Biochemist: The starting design is a minibinder against a low molecular weight protein arginine phosphatase from Bacillales.

Target: MKRIVFVCTGNTCRSPMAEKIFQHVTNGYEVRSRGLFAMDGAPAAEHAVVVLGEAGIPASHVSKALSEEDMVWATHVIGMTADHVALLQAHYPHMSDKLYTLKGAVGEAGSVSDPYGGSIDTYRQTFAELERLLQKLAVKLDKA

Binder: RTKRFELERDGVSIEVSADEIRAALPDEPDLDVDNPDPVMVEREGDVVSILFFIGDYLFRARQDADGNLEVQAKRL

Predicted structure:
Amino acid sequence: MKRIVFVCTGNTCRSPMAEKIFQHVTNGYEVRSRGLFAMDGAPAAEHAVVVLGEAGIPASHVSKALSEEDMVWATHVIGMTADHVALLQAHYPHMSDKLYTLKGAVGEAGSVSDPYGGSIDTYRQTFAELERLLQKLAVKLDKA
Amino acid sequence: RTKRFELERDGVSIEVSADEIRAALPDEPDLDVDNPDPVMVEREGDVVSILFFIGDYLFRARQDADGNLEVQAKRL
């Protein structure tokens, strides 16, 4: 069916939250998250775990760097920012048709802000933004 | 003597040396480091980073508010 990879830089904040939220609110998708410059094995950021827990979403996560195998596996590779997509476009130009920003995939402009170094309230705001966008993404992908 | 590069992107500039780049990837001592290609800027509070390619390697030049520089590499 559809195979989704969410991408941020470290795979500790935005992309793990996106993966876990999307898995929680959808059925019939295979979902991964990866980082462009991840430290393999690192846990999700403490605040990300807390906000996922507040929503009743399982937060178990191990960070992993994006690989060519992930790019081949995915039907959709969704970066949190335009820069994530531009970097992947430059390195994998032959796979550009599967690359999207999260906001672009749902018809919105801009990027998902990085909560790193922020308060728990900053993470709650990013979580709420991701939840809204991912619900729209699910509608969009179900129609495709 | 040691060649230096000014990495520039989105109004951020970080200077790195060829020695710093090579030190980030000691398994490739013969890597030609002459053409770093900046592709992304990131901020982590007061810390700025430029990600750049050389060949198939993705590097990160990460500079803190005091000017301390860390260069790391990964194969993408």

How does it sit?

Structural biologist: Its strands lie across target helices and loops. Binder Val39, Met40 and Phe53 cover the target's Asp83–His91 stretch, while binder Leu58, Arg60, Gln72 and Lys74 surround target Phe37. These structures and binding effects, however plausible, are computed rather than measured.

Biochemist: Will Glu42Gly/Leu58Trp let the binder engage more strongly?

Structural biologist: No, less strongly, by prediction. Glycine cannot keep Glu42's hydrogen bond to target Thr9, and tryptophan may crowd target Phe37 and Leu87, which Leu58 touches. No reliable pose emerges to check this.

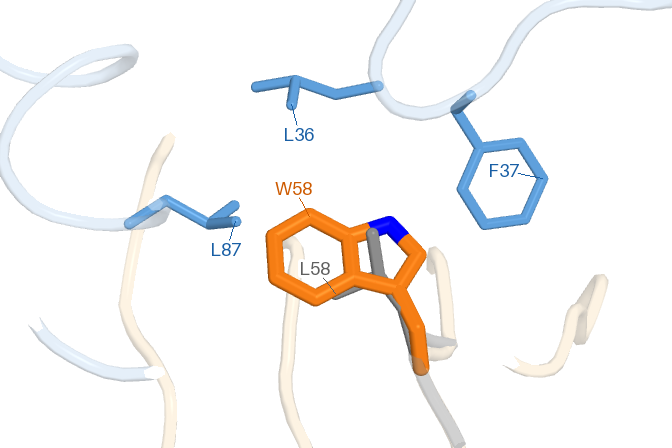
Leu58Trp overlaid on the earlier pose near target Phe37 and Leu87, with the old side chain gray, the new orange and target residues blue. Each close-up shows one of several predicted models, with close polar atoms joined by dashes; the description keeps to bonds found in a majority of the models.

Biochemist: Categorise Leu58Trp/Leu76Tyr: affinity-enhancing, reducing or neutral?

Structural biologist: Predicted affinity-reducing, with uncertain placement. Loop residue Leu76 rests against target His91 in the current lead. Both Trp58 variants fare worse, hinting at limited room, though neither isolates it.

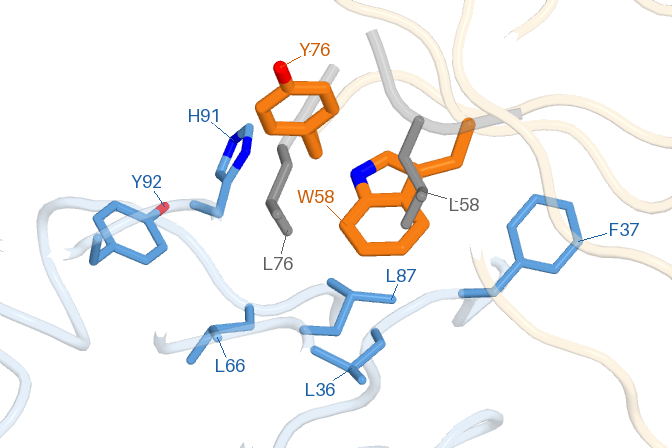
Leu58Trp/Leu76Tyr with target Phe37, Leu87 and His91.

Biochemist: Would Val39Ala/Glu42Pro make the binder better?

Structural biologist: Probably not; predicted binding looks unchanged. In strand 3, Ala39 only grazes target Leu87, and Pro42 touches target Thr9 without the hydrogen bond. A new bond from the binder's Leu76 backbone to target Tyr92 may compensate. The starting design stays.

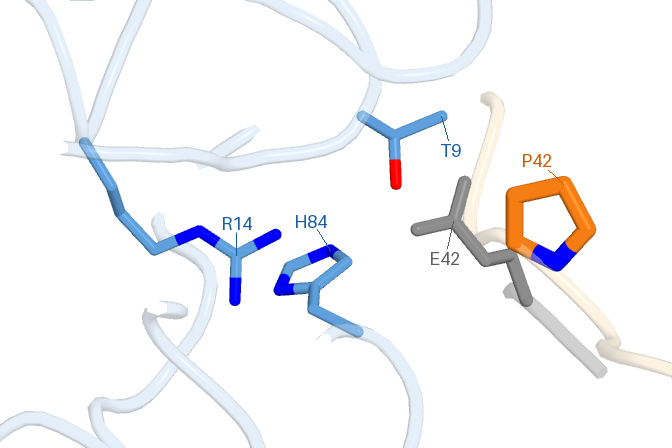
Glu42Pro with target Thr9, Arg14 and His84.

Biochemist: Does Arg60Trp/Leu76Lys gain or lose affinity?

Structural biologist: It loses predicted affinity. Tryptophan replaces a flexible neighbour of target Phe37, and lysine brings charge beside target His91. Without a dependable pose, the cause is unclear.

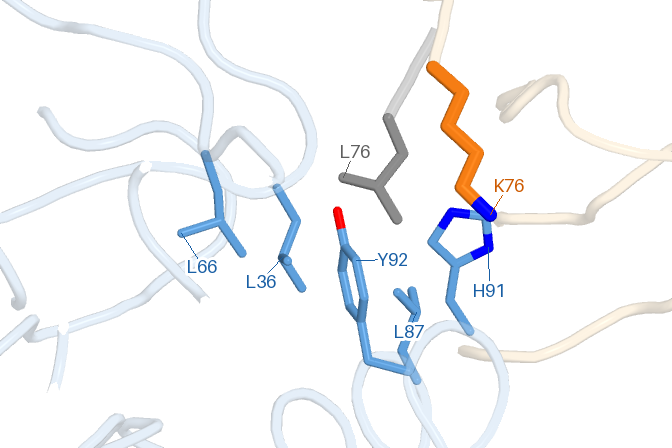
Leu76Lys overlaid on the earlier pose near target His91 and Tyr92.

Biochemist: Will Arg9Tyr/Leu76Val strengthen binding?

Structural biologist: No, it is modelled as weaker, with no settled pose. Tyrosine removes a positive charge just within reach of target Asp83, and valine may be too short for target His91.

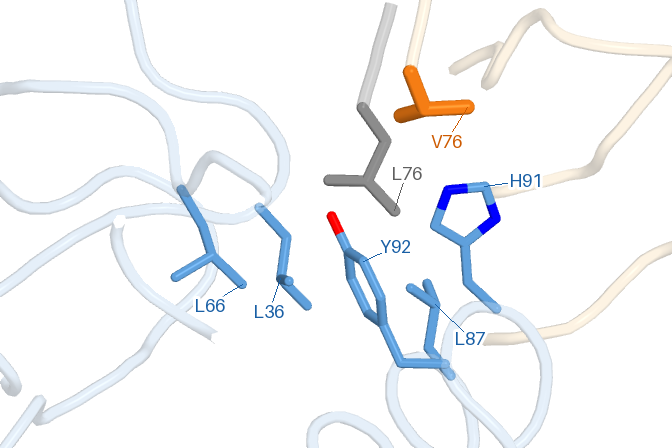
Leu76Val with target Leu87, His91 and Tyr92.

Biochemist: How would you categorise Phe53Arg/Leu76Arg?

Structural biologist: Affinity-reducing, in the prediction. Phe53 covers target Leu87 and His91, with Leu76 alongside. Burying charges there could be costly, but the variant's position is unresolved.

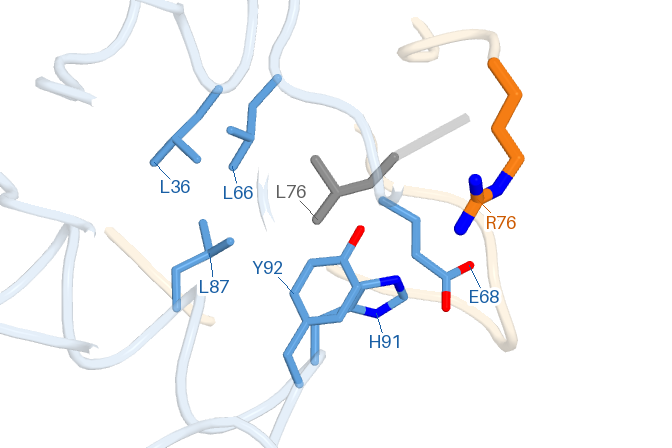
Leu76Arg overlaid on the earlier pose near target Glu68 and His91.

Biochemist: Would Glu44Arg/Leu76Met be an improvement?

Structural biologist: Probably, yes; predicted binding improves, making this the current lead. In strand 3, Arg44 keeps the contact with target Tyr116 and adds a salt bridge to target Asp114, despite like-charged target Arg14 nearby. Met76 still meets target His91. The bridge is a plausible cause, though the mutations arrive together.

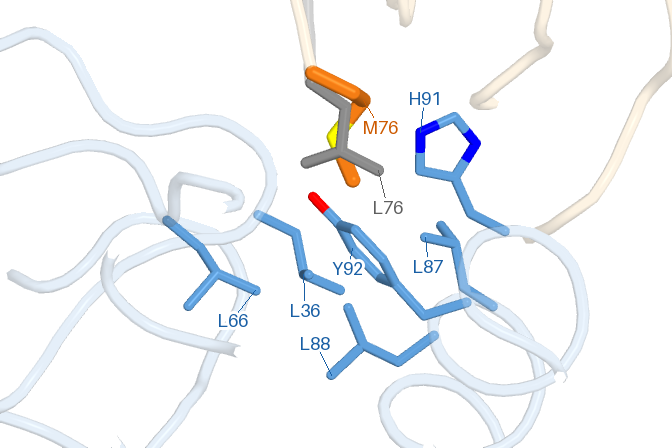
Leu76Met with target Leu87, His91 and Tyr92.

Biochemist: Is affinity gained or lost with Arg44Gln/Lys74Leu?

Structural biologist: Lost, by a large predicted margin, and the pose is unreliable. Glutamine cannot form the salt bridge to target Asp114, and leucine cannot replace Lys74's hydrogen bond to the target's Ala38 backbone.

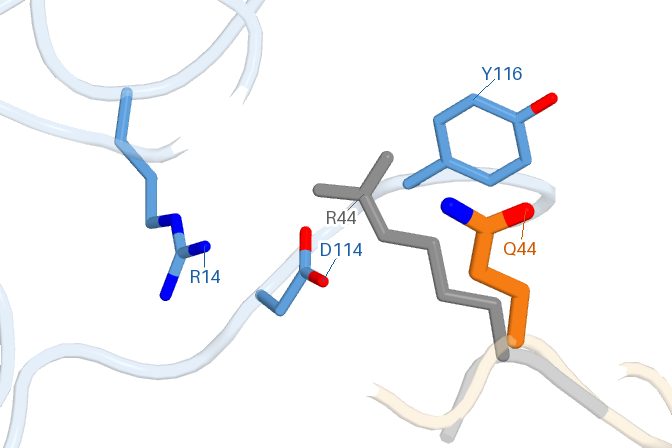
Arg44Gln overlaid on the earlier pose near target Asp114 and Tyr116.

Biochemist: Will Arg44Leu/Gln72Tyr grip more tightly?

Structural biologist: No, less tightly, the prediction says. Leucine also gives up the charge pairing with target Asp114, while tyrosine adds bulk by target Phe37. No trustworthy pose separates their effects.

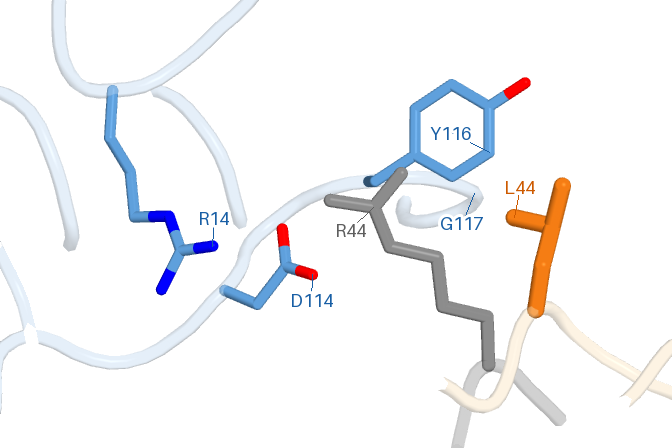
Arg44Leu with target Arg14, Asp114 and Tyr116.

Biochemist: Which category fits Glu42Gln/Phe53Ala?

Structural biologist: Computed as affinity-reducing. Gln42 loses the hydrogen bond to target Thr9 and hardly reaches it. Ala53 leaves target Leu87 and His91, while Met76 replaces binder Met40 against that leucine. Since Pro42 was tolerated without the bond, I suspect the missing ring.

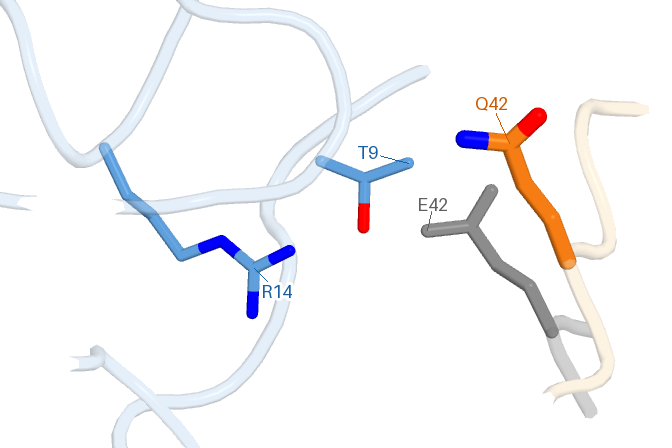
Glu42Gln with target Thr9 and Arg14.

Biochemist: Would Gln72Val/Met76Leu help?

Structural biologist: Probably not; predicted binding looks worse. Val72 still touches target Phe37, and Leu76 keeps target His91 while adding Tyr92. The contacts don't explain the decline.

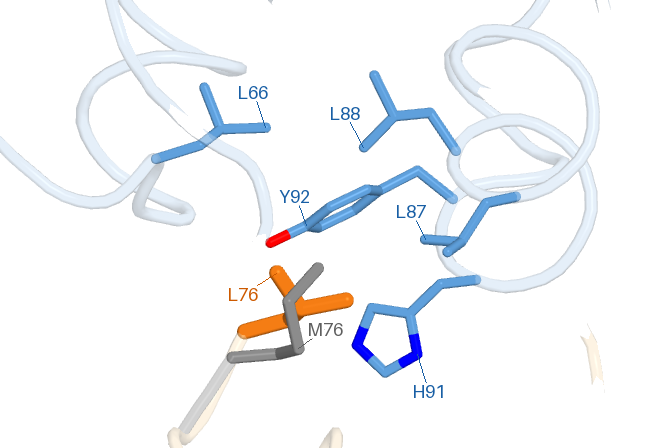
Met76Leu with target Leu87, His91 and Tyr92.

Biochemist: Does Phe53Pro/Arg60Gly gain or lose?

Structural biologist: It loses modelled affinity, and the binder shifts. Pro53 keeps target His91 but not Leu87, and Gly60 scarcely meets target Phe37. Both residues tend to destabilise strands. New contacts, including a salt bridge from binder Glu42 to target Arg14, apparently cannot compensate.

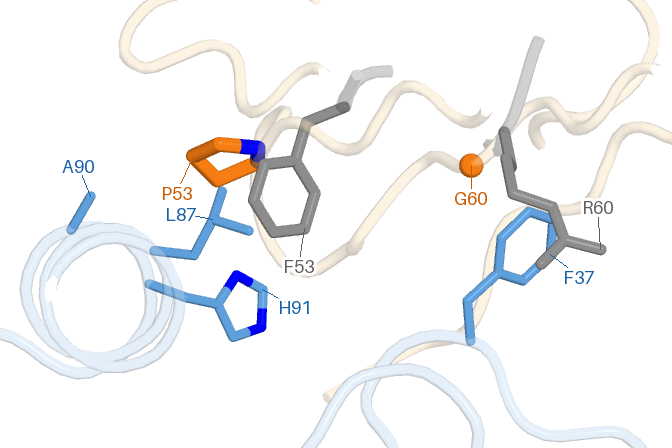
Phe53Pro/Arg60Gly with target Phe37, Leu87 and His91.

Biochemist: Will Val39His/Lys74Arg engage the target more strongly?

Structural biologist: Yes, more strongly by prediction, so it becomes the current lead. His39 keeps the contact with target Leu87, although binder Leu58 loses it. In strand 6, Arg74 stays against target Phe37, reaches Ala65, and trades the Ala38 backbone hydrogen bond for bonds to the target's Leu36 and Leu66 backbone. Arginine's broad donor group may suit these loops, though His39 could contribute.

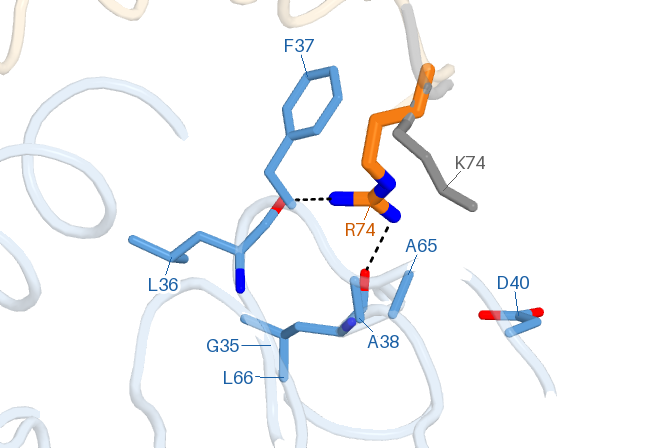
Lys74Arg with target Leu36, Phe37, Ala65 and Leu66.

Biochemist: How do you classify Arg44Glu/Leu58Asp?

Structural biologist: Strongly affinity-reducing, as computed, with no credible pose. Restoring Glu44 probably turns attraction to target Asp114 into repulsion, and Asp58 puts charge where leucine lay against target Phe37.

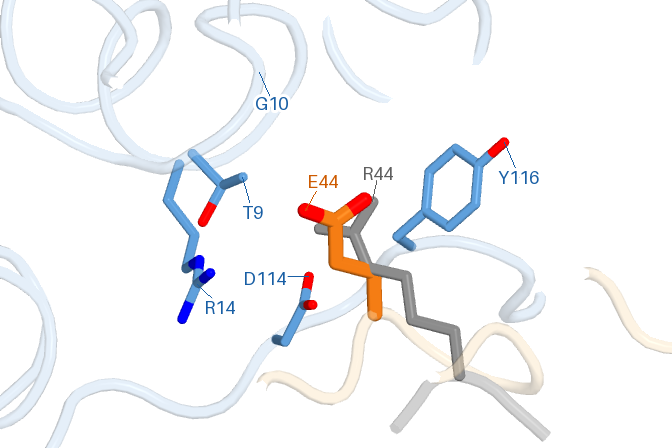
Arg44Glu with target Arg14, Asp114 and Tyr116.

Biochemist: Would Met40Trp/Ala73Ile make it better?

Structural biologist: Probably not; predicted binding looks far worse. Flexible Met40 fits against target Asp83, His84 and Leu87, where a rigid indole may not. Ala73 only brushes target Phe37. The variant's placement is too uncertain to say more.

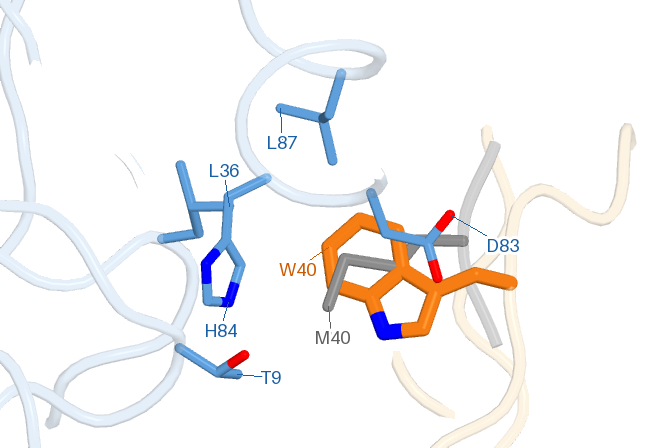
Met40Trp with target Asp83, His84 and Leu87.

Biochemist: Does affinity rise or fall with Leu51Val/Ala73Leu?

Structural biologist: It is predicted to fall. Val51 keeps target Leu87 and adds Phe37, while Leu73 remains peripheral. Binder His39, Gln72 and Arg74 lose touch with target Leu87, Phe37 and Ala65 respectively, perhaps outweighing Met76's new contact with target Tyr92.

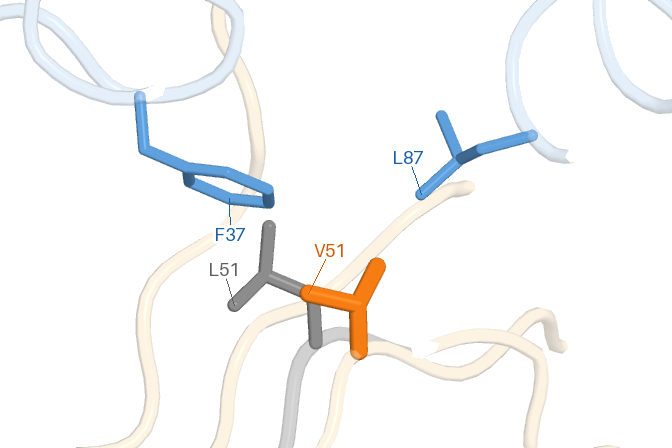
Leu51Val with target Phe37 and Leu87.

Biochemist: Will Leu51Phe/Phe53Leu bind more strongly?

Structural biologist: Yes, in the prediction, and it becomes the current lead. The aromatic ring moves along strand 4: position 51 exchanges target Leu87 for Thr9 and Phe37, while position 53 exchanges target Leu87 and His91 for Ala90. Binder Arg9 also gains a salt bridge to target Asp83. The swap may distribute hydrophobic bulk better, but neither mutation is isolated.

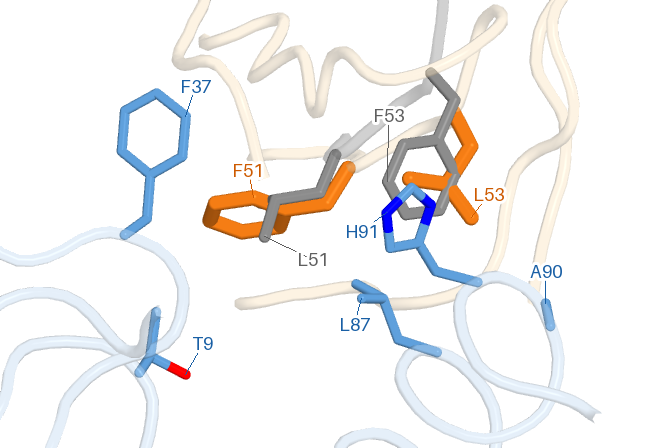
Leu51Phe/Phe53Leu with target Thr9, Phe37, Leu87 and Ala90.

Biochemist: Where would you class Arg44Tyr/Phe51Arg?

Structural biologist: As sharply affinity-reducing, by prediction, with the pose in doubt. Tyrosine forfeits the salt bridge to target Asp114, and arginine brings charge where Phe51 met target Thr9 and Phe37.

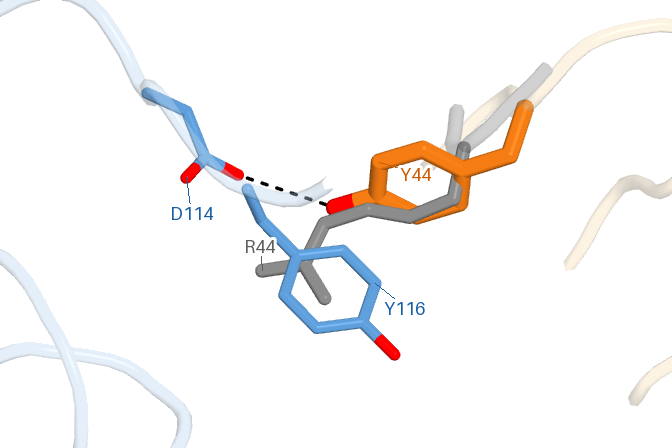
Arg44Tyr with target Asp114 and Tyr116.

Biochemist: Would Asp10Glu/Leu53Arg improve the binder?

Structural biologist: Probably not; modelled binding looks worse. Glu10 retains the like charge near target Asp83. Arg53 touches target Ala90 and His91, but binder His39 loses that alanine and binder Arg74 loses its bonds to the target backbone, suggesting a disturbed fit.

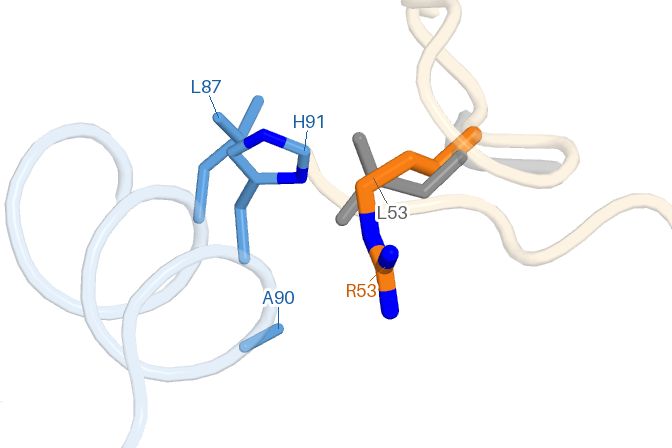
Leu53Arg with target Leu87, Ala90 and His91.

Biochemist: Which design is best overall?

Structural biologist: The one carrying Val39His/Glu44Arg/Leu51Phe/Phe53Leu/Lys74Arg/Leu76Met, predicted to bind far better than the start, with a confidently modelled interface.

Final sequence: RTKRFELERDGVSIEVSADEIRAALPDEPDLDVDNPDPHMVERRGDVVSIFFLIGDYLFRARQDADGNLEVQARRM

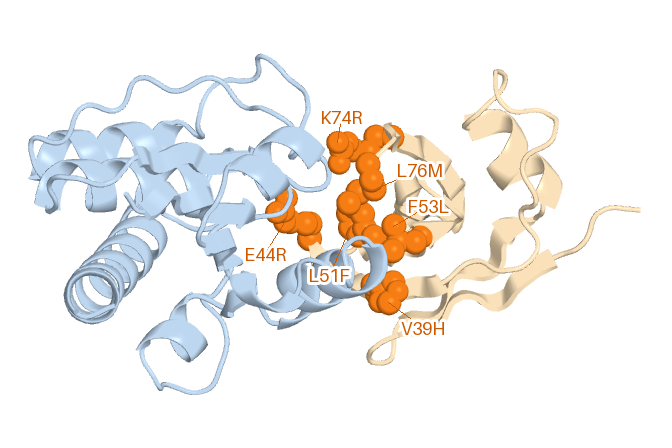
The final complex, target pale blue and binder pale orange, with side chains that differ from the start as orange spheres.

Biochemist: What does this target want from a binder?

Structural biologist: The predictions favor a largely hydrophobic centre over target Phe37, Leu87, Ala90 and His91: an aromatic at binder position 51, leucines at 53 and 58, and flexible methionines at 40 and 76, with His39 alongside. Around it they favor arginines with specific partners: binder Arg44 with target Asp114, Arg74 with the target's Leu36 and Leu66 backbone, and Arg9 with target Asp83.

They disfavor giving up Arg44, tryptophan at 40, 58 or 60, charge at 51, 53, 58 or 76, and stripping position 53 down to alanine or proline. Because every variant pairs mutations, each single-position preference remains an inference.